The target is a bacterial peptidase S24/S26A/S26B/S26C domain-containing protein, possibly just one domain of it.

Target sequence: MGATSERSYAFRMDFLLRKGNPNAMVLMRVAGDSMQPEIMDNDVVLIDQSKKDIIPGKIFAVGFEEAIYLKRIDMIPGKVILKSVNEERYPPISLDAQGDMAEQFRVIGKVIWSGREYR

Starting minibinder sequence: SEEYAAIYDVFKIRFKNSKNEKDKELLKKAKEVFEEYENGGMSFKELLDELLDIQKKSPTMSPSYVQ

Every structure and outcome here is a computational prediction, and none comes from an assay.

## Mutant 1: F44I

F44I is predicted to be neutral. Phe44, in the binder's third helix, rests against the target's Trp113, whereas isoleucine leaves that ring and only grazes Arg116 and Glu117. The aromatic contact therefore appears dispensable. The starting design remains the parent sequence.

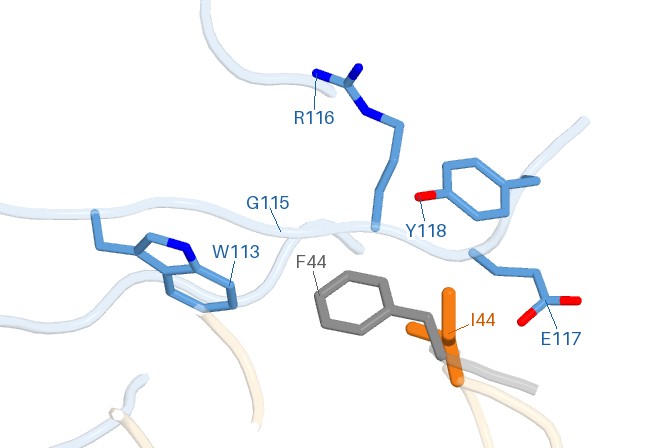
F44I near the target's Trp113, Arg116 and Glu117, with the old side chain in gray, the new one in orange and target residues in blue. Only one of the repeated predictions is pictured each time, with dashes for its possible hydrogen bonds; only those that persist from model to model count as bonds in the text.

## Mutant 2: V10P + V66S

V10P + V66S is expected to be a far weaker binder, and no reliable complex emerges. In the parent sequence, Val10 of the first helix meets the target's Leu16 and Met25. Val66, in the binder's tail, nestles among the target's Met28, Val30, Ile68, Tyr69 and Leu70. Proline could disrupt the helix, and serine offers little nonpolar surface, so either edit might be responsible.

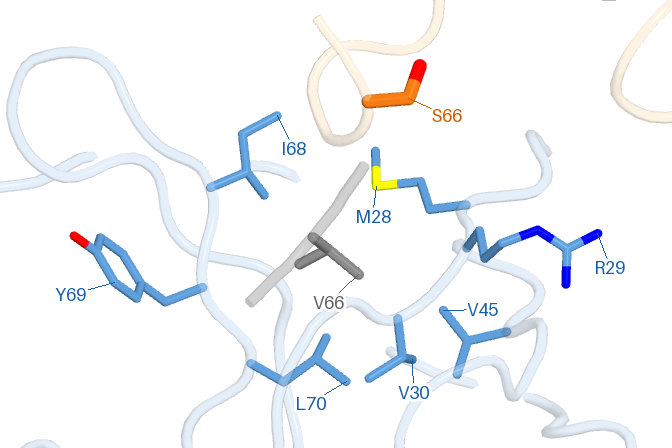
V66S, overlaid on the parent pose, with the target's Met28, Val30, Ile68, Tyr69 and Leu70.

## Mutant 3: S64G

S64G ranks worse than the parent sequence. Serine and glycine at this tail position both make a backbone hydrogen bond with the backbone of the target's Arg29, so the contacts do not explain the drop. Glycine's flexibility may make the tail costlier to hold in place.

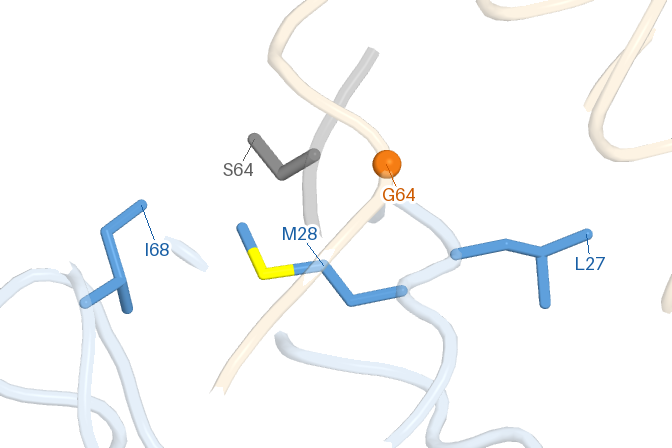
S64G beside the target's Leu27, Met28 and Ile68.

## Mutant 4: I7T

I7T is predicted to be strongly deleterious, leaving the binding mode uncertain. Ile7 projects from the first helix into a hydrophobic patch formed by the target's Leu27, Leu46 and Trp113. Threonine is smaller and carries a hydroxyl, which would probably give up its water here without finding a good partner.

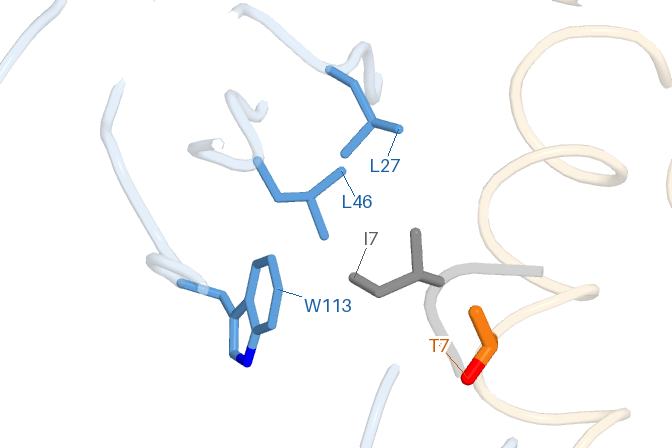
I7T, superimposed on the parent pose, facing the target's Leu27, Leu46 and Trp113.

## Mutant 5: K12F + Q55Y

Together, K12F + Q55Y are expected to hurt badly, and the mutant cannot be placed with confidence. Lys12 of the first helix lies against the target's Tyr9, close to the like-charged Arg12. Gln55 of the third helix touches the target's Leu27 and hydrogen-bonds to its backbone. Losing that bond or accommodating bulky rings could outweigh any relief from charge repulsion, but the edits are not tested separately.

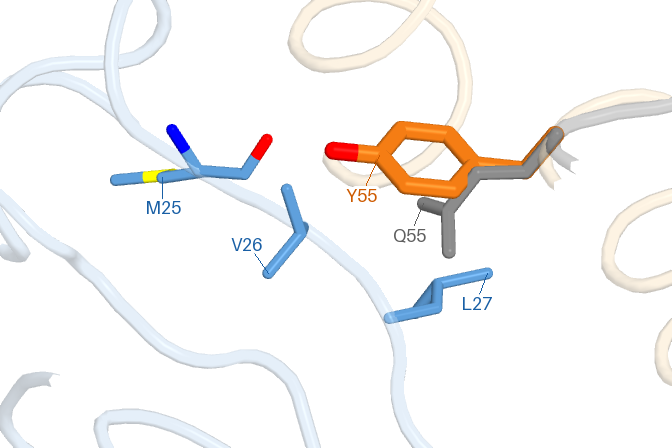
Q55Y, overlaid on the parent pose, beside the target's Met25, Val26 and Leu27.

## Mutant 6: I7V

I7V is expected to be a stronger binder and becomes the parent sequence. Valine keeps isoleucine's contacts with the target's Leu27 and Trp113 but no longer reaches Leu46. Elsewhere, the binder's Phe34 comes against the target's Arg12. A shorter side chain may let the helix settle more comfortably. Since valine and threonine are nearly the same shape, their opposite outcomes suggest that polarity is the problem with threonine.

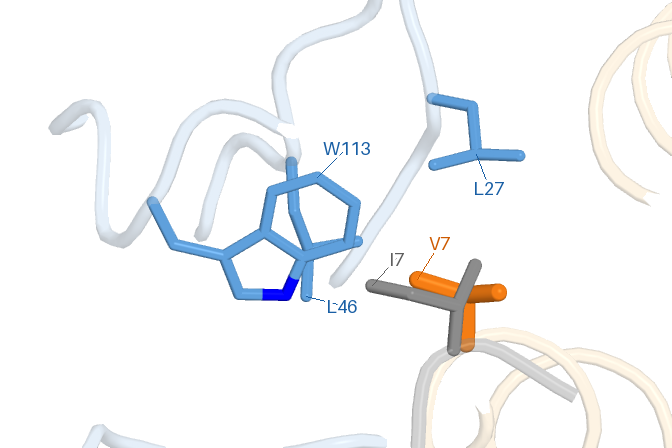
I7V with the target's Leu27, Leu46 and Trp113.

## Mutant 7: Y4P + A6E

Y4P + A6E ranks worse. Both edits fall early in the first helix. Tyr4 leans on the target's Trp113, while proline finds no lasting partner. Ala6 fits against the target's Arg12, Phe15 and Leu16, of which glutamate keeps only Phe15, forming no salt bridge with the arginine.

The binder's Glu3, Val10 and Phe34 also lose contacts. Its Leu48 gains the target's Gly115, but its Lys45 approaches the like-charged Arg29. The helix seems less well seated, though neither edit can be singled out.

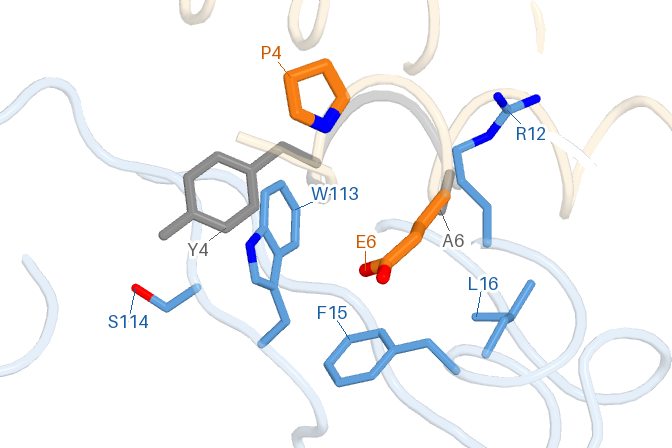
Y4P + A6E near the target's Arg12, Phe15, Leu16 and Trp113.

## Mutant 8: I13L + Y65F

I13L + Y65F ranks about level with the parent sequence, which is retained. In the first helix, leucine keeps Ile13's contact with the target's Pro22 but loses Met13. In the tail, Tyr65 lies along the target's Arg29, whereas phenylalanine merely brushes Ile68.

The binder's Asn17 and Ser64 lose hydrogen bonds and its Val10 leaves the target's Leu46, while its Tyr4 and Gln55 pick up the target's Glu117 and Val26, respectively. These conservative edits seem to be tolerated, although opposing effects could be cancelling.

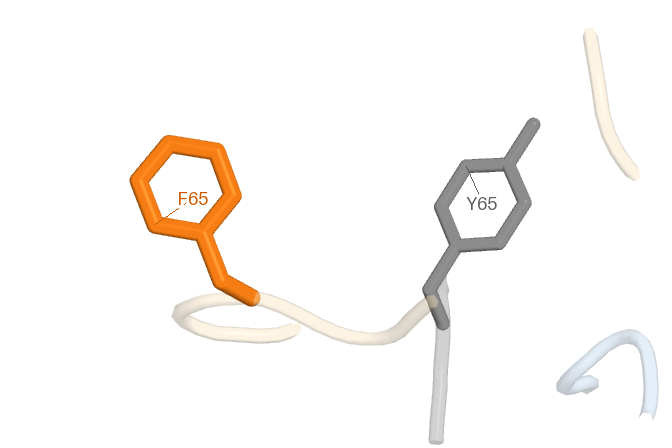
Y65F, with the old binder laid onto the new pose and no target residue near enough to draw.

## Mutant 9: I13E

The prediction for I13E is strongly deleterious. Isoleucine covers the target's Met13 and Pro22, but glutamate only skims Tyr9, Pro22 and Asn23. Farther away, the binder's Gln55 and Met61 lose their packing against the target's Leu27 and Val26. A carboxylate is probably a poor match for this nonpolar site, which accepts leucine in mutant 8.

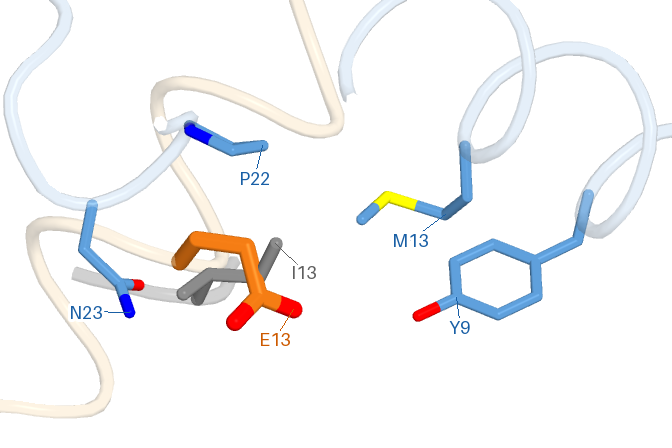
I13E among the target's Tyr9, Met13, Pro22 and Asn23.

## Mutant 10: S1D

S1D is expected to hurt. Neither serine nor aspartate at the binder's N-terminus holds a steady contact with the target. The only interface change is that the binder's Leu52, in the third helix, loses the target's Val44. The contacts offer no clear explanation for the result.

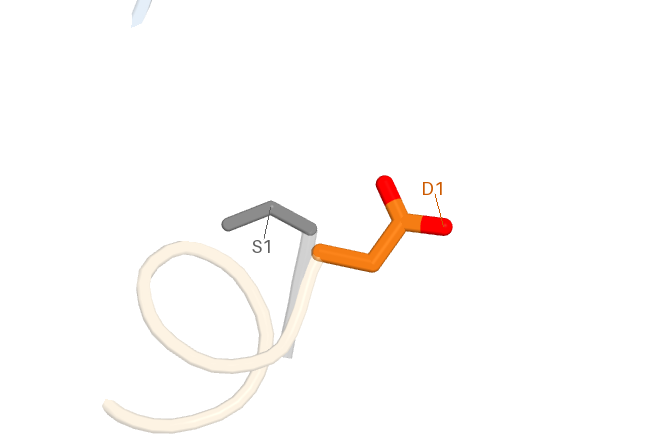
S1D, with no target residue close enough to be shown.

## Mutant 11: D9M

D9M ranks far worse than the parent sequence. Asp9, in the first helix, forms a salt bridge with the target's Arg12 and lies against both Arg12 and Met13. Methionine retains only Met13. The binder's Ala6 also loses Arg12, and a new contact between its Glu3 and the target's Trp113 does not make up the difference. The likely cost is the missing charge pair, which a nonpolar side chain cannot replace.

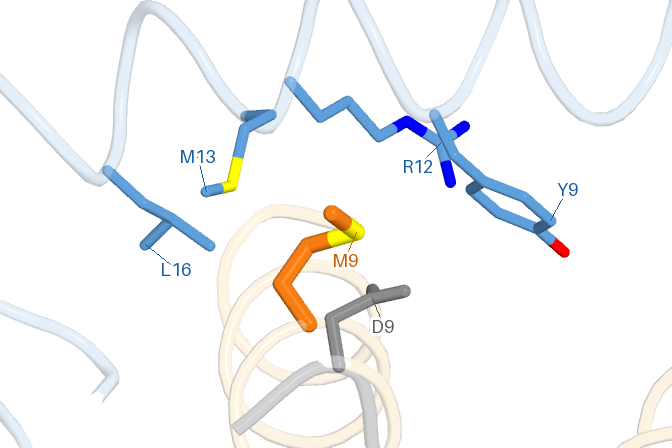
D9M with the target's Tyr9, Arg12, Met13 and Leu16.

## Mutant 12: Y4L

Y4L is expected to be a weaker binder. Like proline in mutant 7, leucine fails to keep Tyr4's contact with the target's Trp113. The binder's Phe34 loses the target's Arg12, although its Phe44 and Gln55 gain the target's Gly115 and Val26, respectively. Hydrophobicity alone seems insufficient at position 4, where tyrosine's reach and flat ring may suit the tryptophan.

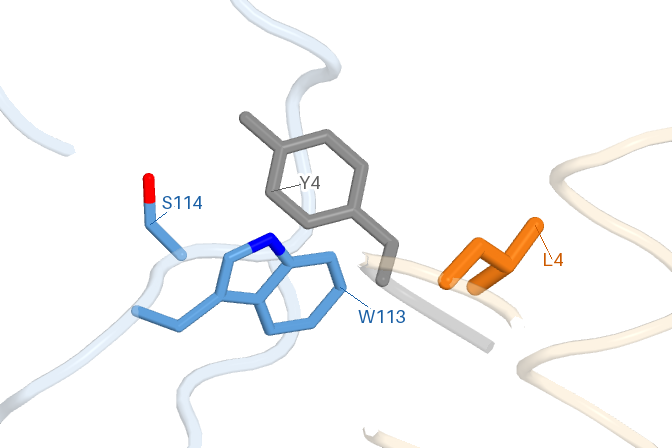
Y4L next to the target's Trp113 and Ser114.

## Mutant 13: P63S + Y65E

P63S + Y65E is predicted to be beneficial, and both tail edits join I7V in the parent sequence. Pro63 touches only the target's Met28. Serine keeps that contact, adds Val26 and hydrogen-bonds to the backbone of Leu27. At position 65, tyrosine's contact with the target's Arg29 gives way to glutamate's with Ala31, without a salt bridge.

The gain comes even though the binder's Ser64 loses its backbone bond to Arg29 and its Lys45 moves near that same positive residue. Unlike proline, serine can donate hydrogen bonds, which may fasten the tail to the target's strand. Neither edit is tested alone, however, so the credit belongs to the pair.

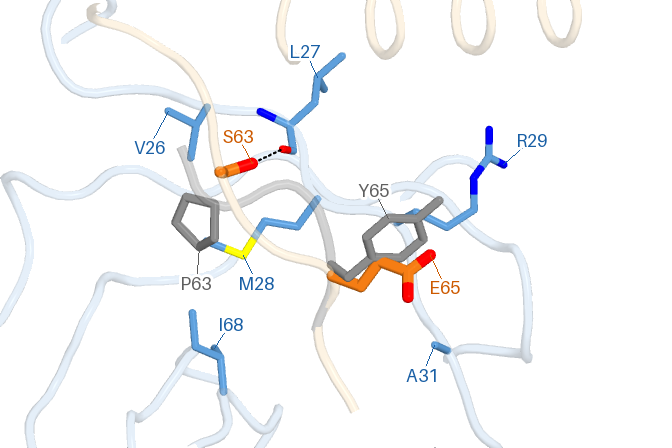
P63S + Y65E along the target's Val26, Leu27, Met28, Arg29 and Ala31.

## Mutant 14: R14V

R14V is expected to hurt severely and yields no trustworthy binding geometry. Arg14 extends from the first helix to lie against the target's Asn23 and hydrogen-bond to the backbones of Asn23 and Met25. Valine has neither the length nor the side-chain donors for this, so the edit probably removes a polar anchor.

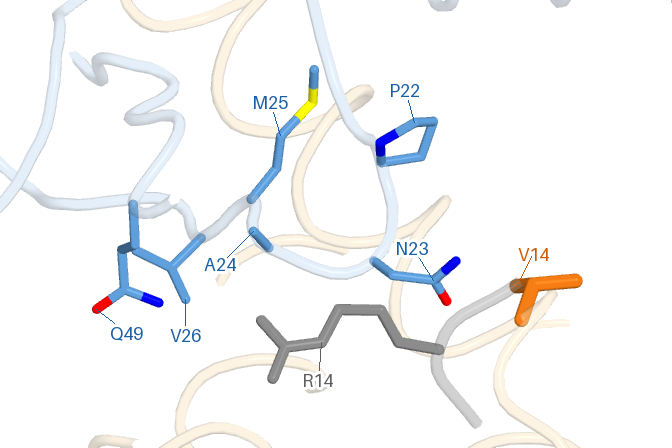
R14V, overlaid on the parent pose, near the target's Pro22, Asn23, Ala24 and Met25.

## Mutant 15: V66N

With V66N, the design is expected to be a much weaker binder, and its placement becomes unreliable. Val66 fills the hydrophobic site around the target's Met28, Val30, Ile68, Tyr69 and Leu70, while its backbone pairs with Arg29 and Ala31. Asparagine could in principle make the same backbone bonds, which points to its polar side chain as the likely problem. That reading also fits serine in mutant 2, and here position 66 changes alone.

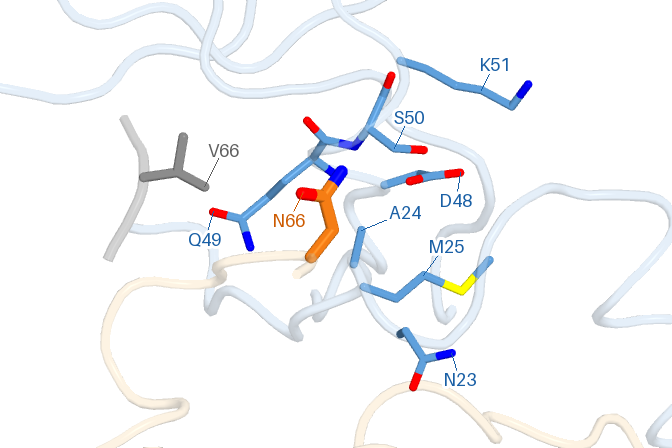
V66N, superimposed on the parent pose, with the target's Asn23, Ala24, Met25, Asp48 and Gln49.

## Mutant 16: F44M

F44M ranks better and is carried into the parent sequence. Methionine gives up phenylalanine's contact with the target's Trp113 and makes no persistent one of its own. The gains are in the binder's first helix: Glu3 now rests against Trp113 and hydrogen-bonds to it, and Tyr4 bonds to the backbone of the target's Arg116.

A flexible, unbranched side chain may leave room for these neighbours to engage. Removing the ring may not be enough, since isoleucine is neutral in mutant 1, albeit in an earlier parent sequence.

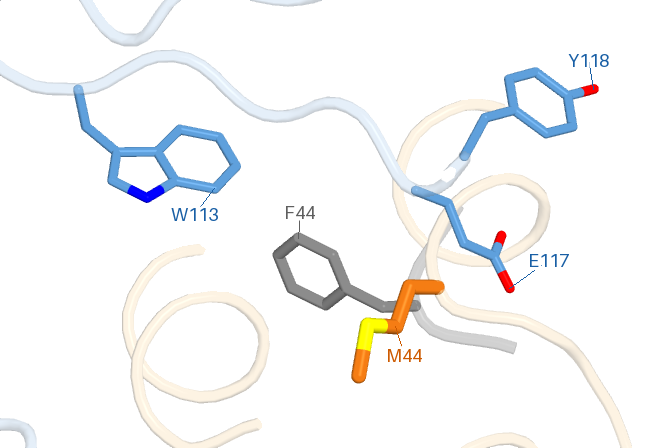
F44M near the target's Trp113, Glu117 and Tyr118.

## Mutant 17: F11Y + I13P

F11Y + I13P is predicted to be highly deleterious, with no dependable model of the complex. In the parent sequence, Phe11 sits against the target's Leu27, and Ile13 against its Met13 and Pro22. Tyrosine adds a hydroxyl near a nonpolar surface, while proline removes a backbone hydrogen bond in the middle of the first helix. Helix disruption is plausible, but the two effects cannot be separated.

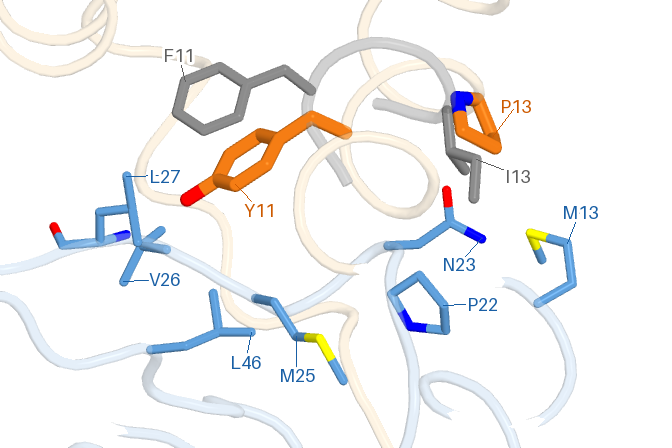
F11Y + I13P, overlaid on the parent pose, with the target's Met13, Pro22, Met25 and Leu27.

## Mutant 18: K45R

K45R is predicted to be neutral and is not adopted. Lys45, in the third helix, rests against the target's Glu117 and hydrogen-bonds to it through the binder's backbone. Arginine keeps that bond but shifts its packing to the target's Asn42, whose backbone it also bonds to. It lies close to the like-charged Arg29 as well, which may offset the gain.

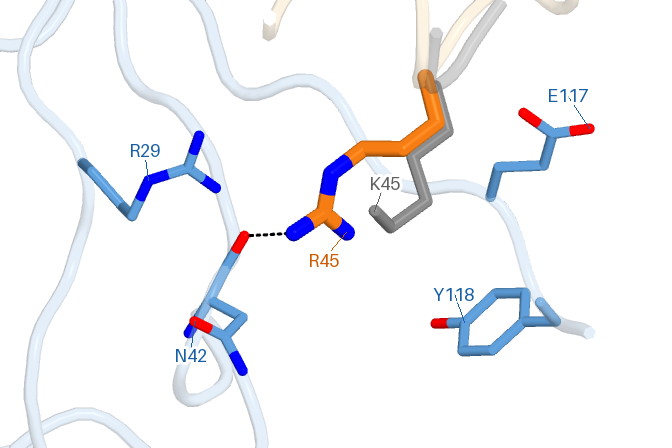
K45R with the target's Arg29, Asn42, Glu117 and Tyr118.

## The resulting design

The best design overall is mutant 16, which carries I7V + F44M + P63S + Y65E. It ranks far better than the starting design, and its interface is predicted with confidence.

Final sequence: SEEYAAVYDVFKIRFKNSKNEKDKELLKKAKEVFEEYENGGMSMKELLDELLDIQKKSPTMSSSEVQ

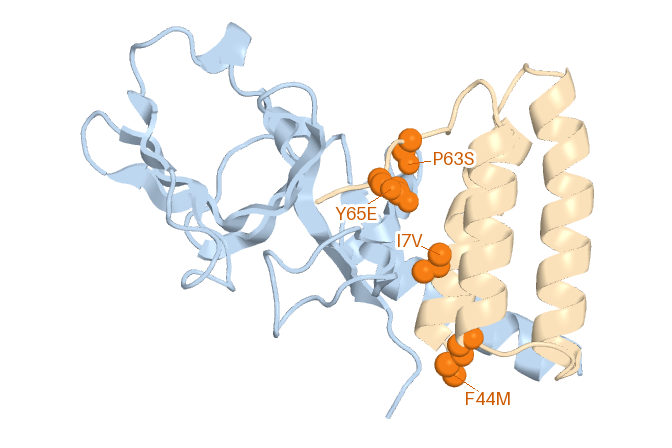
The whole final complex, with the target in pale blue, the binder in pale orange and the side chains that differ from the start as orange spheres.

## What the target wants

The predictions favor nonpolar side chains at binder positions 7, 13 and 66. Valine is preferred at 7, against the target's Leu27 and Trp113. Isoleucine, or probably leucine, suits 13 beside the target's Pro22, and valine suits 66 in the site around Val30, Ile68 and Leu70. A single polar or charged replacement at each is predicted to be very costly.

They also favor specific partners along the binder's first helix: Asp9 for the target's Arg12, Arg14 for the backbones of Asn23 and Met25, and an aromatic Tyr4 beside Trp113. Position 44 needs no direct contact, and methionine there accompanies better engagement by the binder's Glu3 and Tyr4. In the tail, Ser63 and Glu65 are favored as a pair, with the serine bonding to the target's backbone at Leu27.

The predictions argue against glycine at binder position 64 and, for unclear reasons, aspartate at position 1. Prolines in the first helix and the aromatic pair at 12 and 55 are also best avoided, though the evidence for these comes only from combined edits.